# Mutating a nanobody against an Actinomycetes cyclase

The target was a cyclase from Actinomycetes.

Target sequence: MALPPGTSATVEISAPPGFVLDAIADVEKYPRWAHATAAVTVRSYEGDGWPDNVEFTVTGGPLKDTYTVDYDWDVNEDGTGAVTYALVSSELLSALDGRFDLRSRDEGRSTELTHSLSLDVTVPVLGLLKRRVERSLVTAFVEQLRTYVEARTRTRGQA

Starting nanobody (VHH), numbered sequentially along the chain: QVKLEESGGGLVQAGGSLRLSCAASERSFGIGDMAWFRQAPGAEREFVAVIIGIAQFKYYADSVKGRFTISRDNAKVTVYLQMNNLKREDTAVYFCAVEGLEYSSGGYTAEYYWGQGTQVTVSS

Co-folded model of the target and the binder:
Amino acid sequence: MALPPGTSATVEISAPPGFVLDAIADVEKYPRWAHATAAVTVRSYEGDGWPDNVEFTVTGGPLKDTYTVDYDWDVNEDGTGAVTYALVSSELLSALDGRFDLRSRDEGRSTELTHSLSLDVTVPVLGLLKRRVERSLVTAFVEQLRTYVEARTRTRGQA
Amino acid sequence: QVKLEESGGGLVQAGGSLRLSCAASERSFGIGDMAWFRQAPGAEREFVAVIIGIAQFKYYADSVKGRFTISRDNAKVTVYLQMNNLKREDTAVYFCAVEGLEYSSGGYTAEYYWGQGTQVTVSS
């Protein structure tokens, strides 16, 4: 069942889905390329090493917060599928639900990535800015992810 | 300073098999990609195989698909290349590689760090 849409952005990434999925899963590297993210702590893992409960500190974007989410990895061997995350705790957020959809394009040489995000804040006055904040977070992340993954793909050779 | 130690090369007859190993001296590479490249005399270094991330996504050069298999140990510090049905054109120095990332104010540079290589020679 697809999550209700909040704000979403779709980008095409010139890399196989497995390359994109790996970058999404390697959350501890986010501070190196996801400019809003200052720190990441993986608090628990699923079997096979998938991050389960993760704490993020964000400072470089429209929100400054430290929050914890749980991930659900519904993905296939080829790197396609869906990744969802949901808020566990935060000072500023009362809800956060996010989703990545990865689809294969160009016979597996590229990936269509959709990032969807819906959030609510604990401070009512900020409610009017909710969608602008959502759009900023969604679009900046996927653009920075694309840049990061495509740079890595060139290093990995003629993928 | 990370060191990559390749092993398993040697002389083998066509149709035979070899298994290459590459161990990283430190776990600073994390769950990033580890790869095999090869270079025949007088040729440019060419991609052979890569194994990526938690899902262990595997990608192969067309010339080796179906004959070579890349894998990684549970600790994610050793990568292997199982080479079956070897052909004379597989003769090359095989290099293990690990992705290195450098971040700067203008972005980042992604480059492979290379081992010293191990010789594979396939005779008739």

All structures here were predicted, and every change in binding was computed from them rather than measured.

## CDR1 and the arginine pair

The first candidate, D33E in CDR1, left predicted affinity about the same, and the starting design remained the template for further mutation. The binder's D33 formed salt bridges with R152 and R156 on a target helix, and the longer glutamate kept both. Nearby, the binder's E99 lost its salt bridge to R156 and its packing against R152, and I52 lost contact with R156, at no evident net cost.

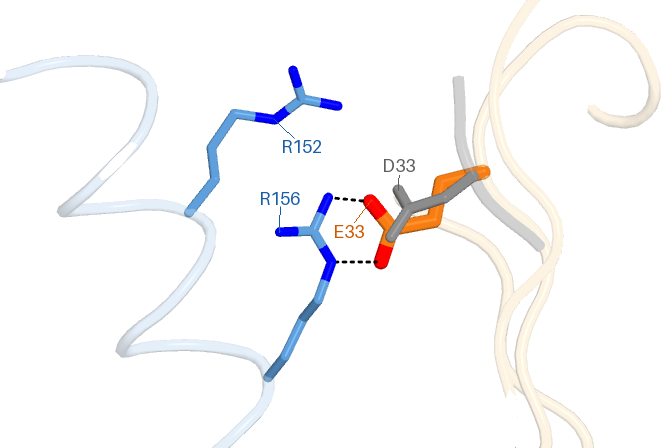
D33E beside target R152 and R156, with the old side chain in gray, the new one in orange and target residues in blue. These views use one predicted model apiece and draw its polar contacts as dashes; the text goes by what most predictions agree on, which may be fewer bonds.

## CDR2 and the helix around target D22

I52L/G106R, in CDR2 and CDR3, was predicted to bind better and became the template. Like the isoleucine, L52 lay against target F19 and D22, though it no longer reached R156. The backbones of binder I54 and A55 gained hydrogen bonds to D22, and I54 traded target G49 for D26, while binder A110 lost a backbone hydrogen bond to target T155. Neither residue at 106 made a lasting contact, so a reseating of CDR2 seemed the likelier cause, although the mutations were never separated.

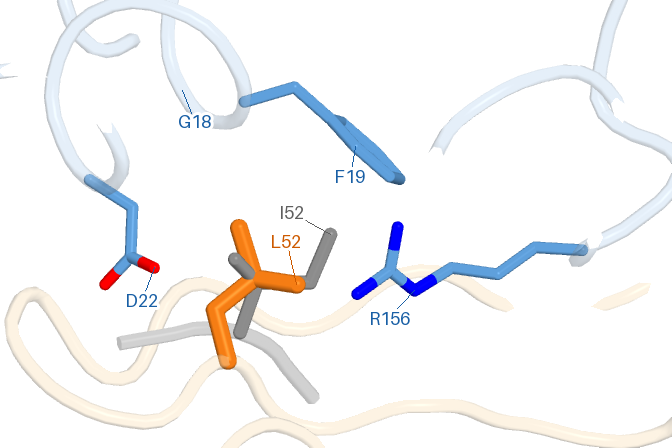
I52L with target G18, F19, D22 and R156.

With Y59F in CDR2, predicted affinity decreased, and the mutation was dropped. The tyrosine had rested on target P16 and F19 and hydrogen-bonded to the backbone of G18, at the start of the helix. Phenylalanine touched all three but lacked the hydroxyl for that bond, which probably explained the loss.

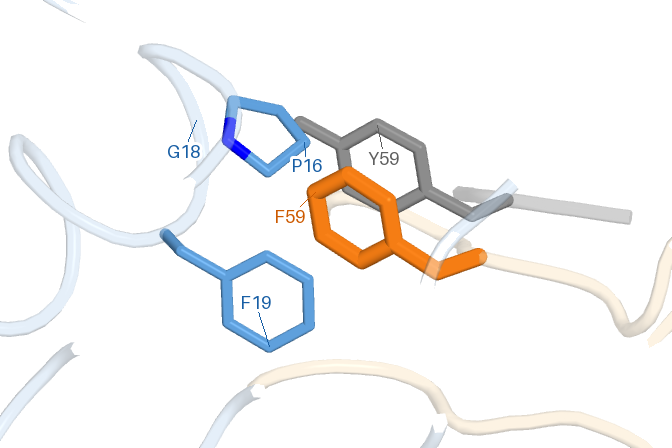
Y59F with target P16, G18 and F19.

A55R/F57H, both in CDR2, was far inferior by the score and was discarded. In the template, A55 sat against target W50 with its backbone bonded to D22, and F57 covered target G18, L21, E77 and G79. The candidate could not be placed reliably, so there were no new contacts to read. Arginine may have been too large beside W50, or histidine too polar for its patch.

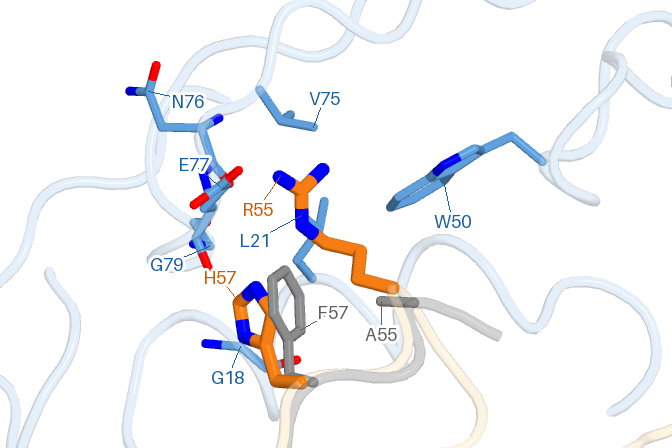
A55R/F57H laid onto the template's pose, with target residues including G18, L21, W50, E77 and G79.

## CDR3 beside target R32

Y103F in CDR3 was predicted to be tolerated, with no real change, and the template kept its tyrosine. Either ring lay against target R32, suggesting that the hydroxyl added little here.

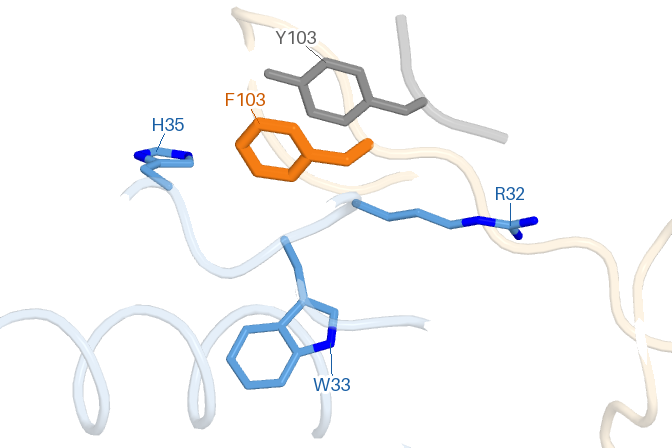
Y103F with target R32, W33 and H35.

## CDR2 over target P16 to F19

The CDR2 pair Q56N/Y59Q was less likely to bind, by the model, and was not kept. Position 56 only grazed target D22 with either amide. Q59 still met target F19 but gave up P16 and the hydrogen bond to G18. Other contacts shifted both ways: binder F57, for instance, left target L21 and E77 and gained F19. Given Y59F, the missing tyrosine was the natural suspect, though this pair could not establish that.

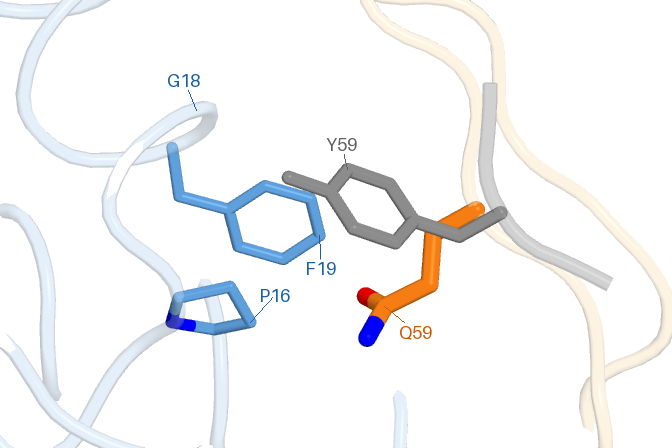
Y59Q with target P16, G18 and F19.

## The helix from target Y148 to R156

D33P/A110F, in CDR1 and CDR3, increased predicted affinity and was carried forward. A110 had touched only target R152, whereas phenylalanine spread along the helix over Y148, A151, R152 and T155. Binder Y108 also gained target W33. Proline gave up the salt bridges of D33 but packed against both arginines, and it removed a negative charge close to target D22. Broader packing, relief of repulsion or both could have been responsible. In this combination, those salt bridges were dispensable.

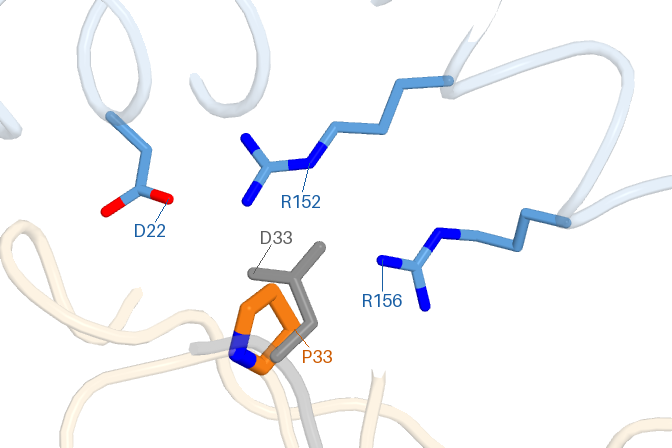
D33P with target D22, R152 and R156.

## CDR2 from target G18 to W50, and CDR3 alongside

Y59F, tried again on this template, was predicted to be severely damaging and was rejected. The ring stayed on target P16 and F19, and again the hydrogen bond to the G18 backbone disappeared. That strengthened the case for the hydroxyl, although the contacts did not explain why the penalty was larger this time.

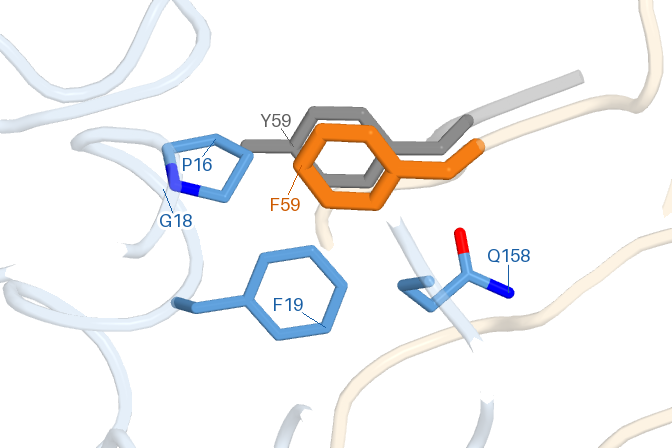
Y59F with target P16, G18, F19 and Q158.

F57D/L101D, in CDR2 and CDR3, was predicted to bind worse, so the template stood. D57 retained target G18 but lost L21, E77 and G79, and it brought a carboxylate toward the target's acidic E77 and D78. D101 kept a backbone hydrogen bond to target R32 and gained a salt bridge with it, but lost the leucine's packing on R32 and Y148. The new ion pair apparently could not make up for the nonpolar contact lost across the two sites.

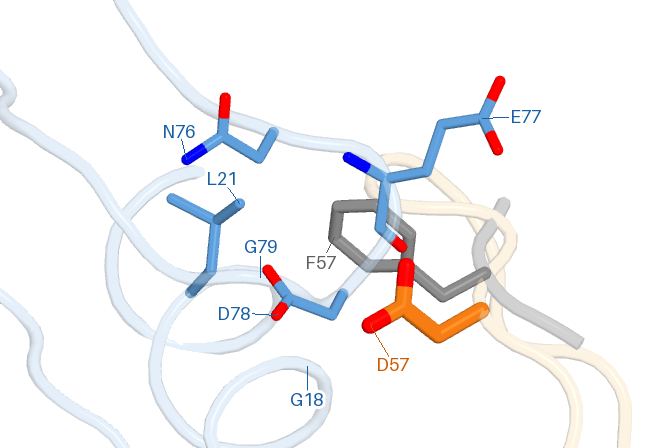
F57D with target G18, L21 and N76 through G79.

F57I was superior by the score and became the template. Isoleucine kept target G18 and E77 while letting go of L21 and G79. Its neighbors in CDR2 made up ground: L52 and Y59 now packed against target G18, and A55 reached L21. A smaller side chain that was still hydrophobic probably allowed the whole loop to settle more closely on the helix.

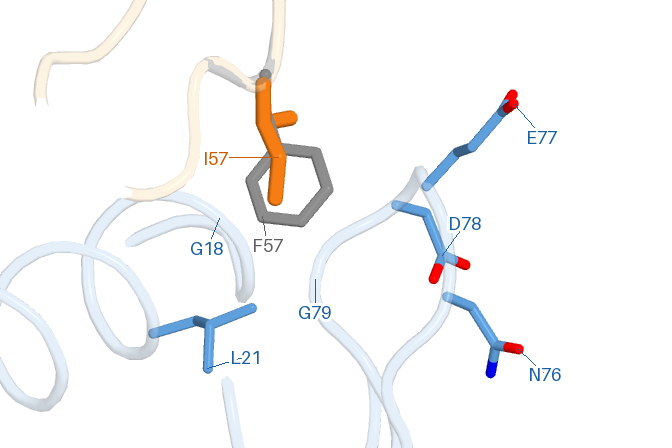
F57I with target G18, L21 and N76 through G79.

Predicted affinity increased with G53L in CDR2, which was also kept. The leucine made only the backbone hydrogen bond to target D22 that glycine had made. The differences lay elsewhere: binder F29 met target R32, the backbone of binder I31 bonded to target K29, and binder I54 reached target W50, while binder F37 lost target A159. Replacing a flexible glycine may have steadied CDR2 and the adjacent CDR1, an indirect effect that the contacts could only suggest.

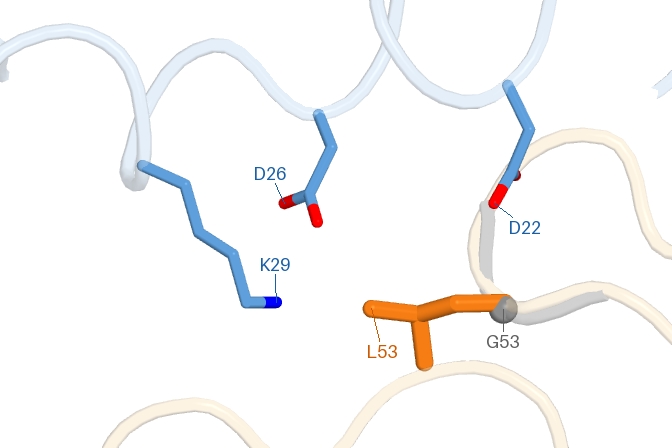
G53L with target D22, D26 and K29.

By the model, L52F/A55L in CDR2 was much less likely to bind, and it was set aside. L52 had fitted against target G18, F19 and D22, and A55 against L21, D22 and W50. No dependable arrangement of the complex emerged once both were enlarged. Crowding at this closely fitted surface was a plausible cause, but either mutation could have produced it.

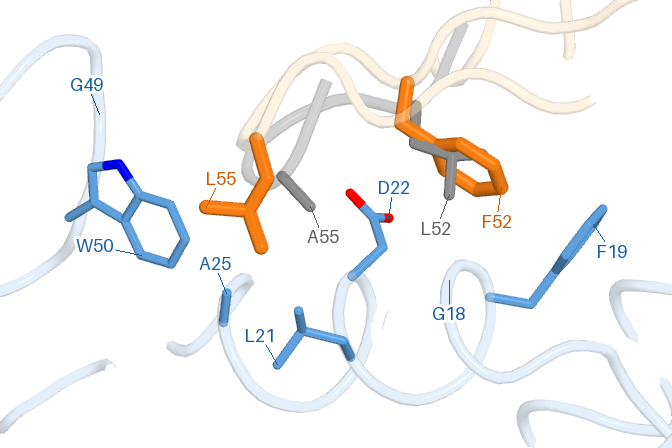
L52F/A55L with target residues including G18, F19, L21, D22 and W50.

A55S/Y103T, in CDR2 and CDR3, was predicted to be advantageous and gave the next template. Serine lost the alanine's contact with target L21 but preserved the packing on W50 and the backbone bond to D22, and its hydroxyl added a hydrogen bond to D22. Y103 had by now both packed against and hydrogen-bonded to target R32, which threonine scarcely reached. The gain therefore more plausibly came from serine, small enough to fit and able to donate to the carboxylate, though it was not tested alone.

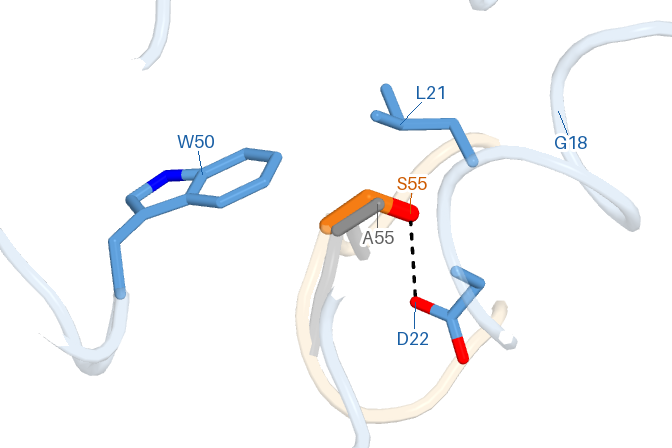
A55S with target G18, L21, D22 and W50.

I54H/Y112Q, in CDR2 and CDR3, sharply decreased predicted affinity and was not adopted. Histidine kept the isoleucine's contacts with target D22, A25, D26 and W50, even adding hydrogen bonds to D26 and the G49 backbone. However, binder S55 lost its side-chain bond to D22, I57 came off target G18, and position 112 exchanged target R156 for T155. The new polar contacts may have pulled CDR2 out of position, or the aromatic ring against R156 may have mattered. Extra hydrogen bonds at one residue were a poor guide to the whole interface.

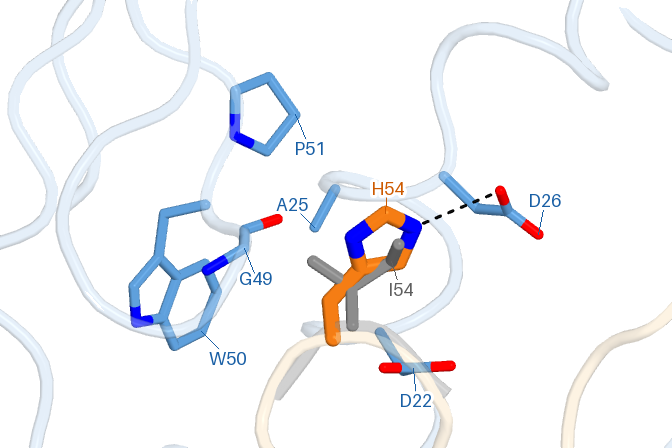
I54H with target D22, A25, D26, G49, W50 and P51.

Y59T in CDR2 was inferior by the score, and the tyrosine stayed. Threonine made no persistent contact, forfeiting the packing on target P16, G18 and F19 along with the bond to the G18 backbone. Binder I57 lost G18 as well. A hydroxyl on so short a side chain presumably could not span the distance that the tyrosine ring did.

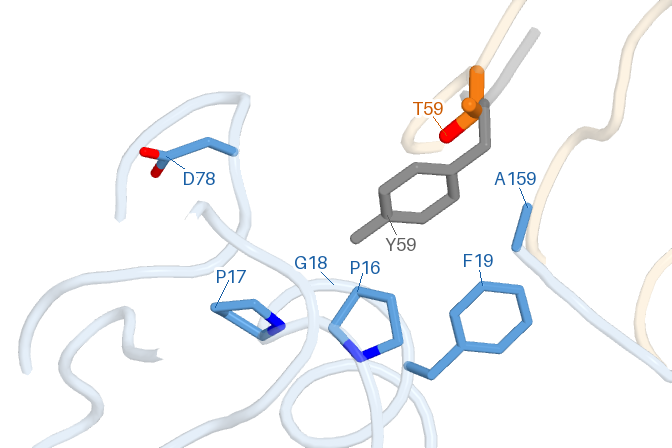
Y59T with target P16 through F19, D78 and A159.

## CDR1 near target K29

I31P in CDR1 was predicted to bind about as well as the template, which was left unchanged. The backbone of I31 had hydrogen-bonded to target K29, whereas proline only brushed that residue. Either the bond was worth little or the rigidity of proline compensated for it.

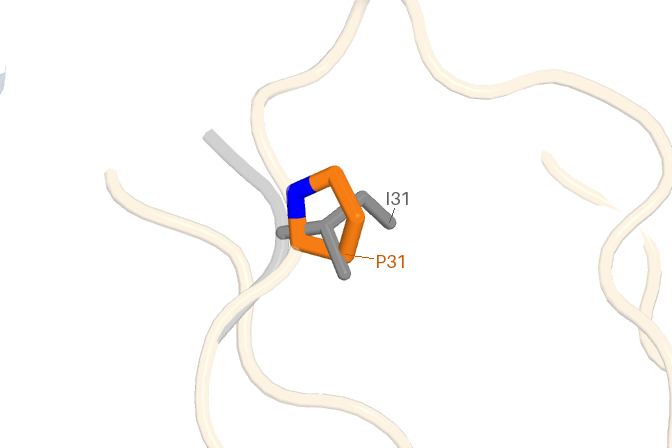
I31P, with no target residue close enough to be drawn.

## The whole interface

The best design was the template produced by A55S/Y103T. It carried D33P/I52L/G53L/A55S/F57I/Y103T/G106R/A110F, had a confidently modelled interface and was predicted to bind far better than the starting nanobody.

Final sequence: QVKLEESGGGLVQAGGSLRLSCAASERSFGIGPMAWFRQAPGAEREFVAVILLISQIKYYADSVKGRFTISRDNAKVTVYLQMNNLKREDTAVYFCAVEGLETSSRGYTFEYYWGQGTQVTVSS

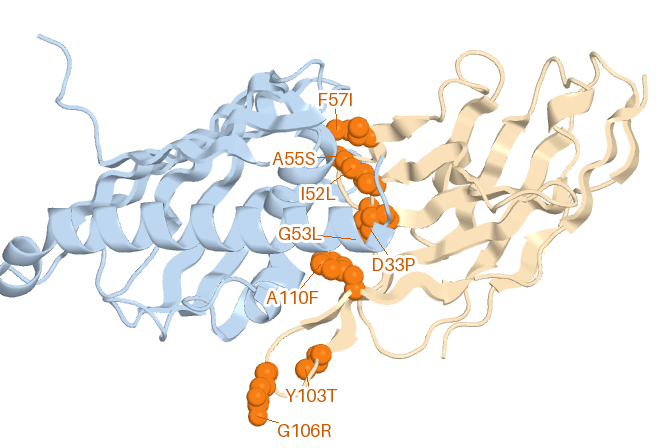
The final complex, with the target in pale blue, the binder in pale orange and side chains that differ from the start as orange spheres.

The predictions favored a CDR2 seated closely on the target helix around G18 to A25, with the backbones of binder L53, I54 and S55 all hydrogen-bonded to target D22. They favored aliphatic side chains at binder positions 52, 53, 54 and 57, and a small residue at 55, where serine could also engage D22. The clearest preference was for tyrosine at 59, supplying both a ring for target P16 and F19 and a hydroxyl for the G18 backbone.

On the target helix from Y148 to R156, the favored design relied mostly on packing, from binder P33, L101 and the aromatic Y108, F110 and Y112, while E99 kept a salt bridge to target R152. Binder positions 31 and 103 appeared more permissive.

The predictions argued against replacing Y59. With less certainty, because these mutations came in pairs, they also disfavored added bulk at 52 and 55, polar or acidic residues at 57, aspartate at 101, and polar replacements at 54 and 112. New salt bridges or hydrogen bonds did not raise predicted affinity in the candidates that also lost the packing of L101 or Y112 and loosened the hold of position 57.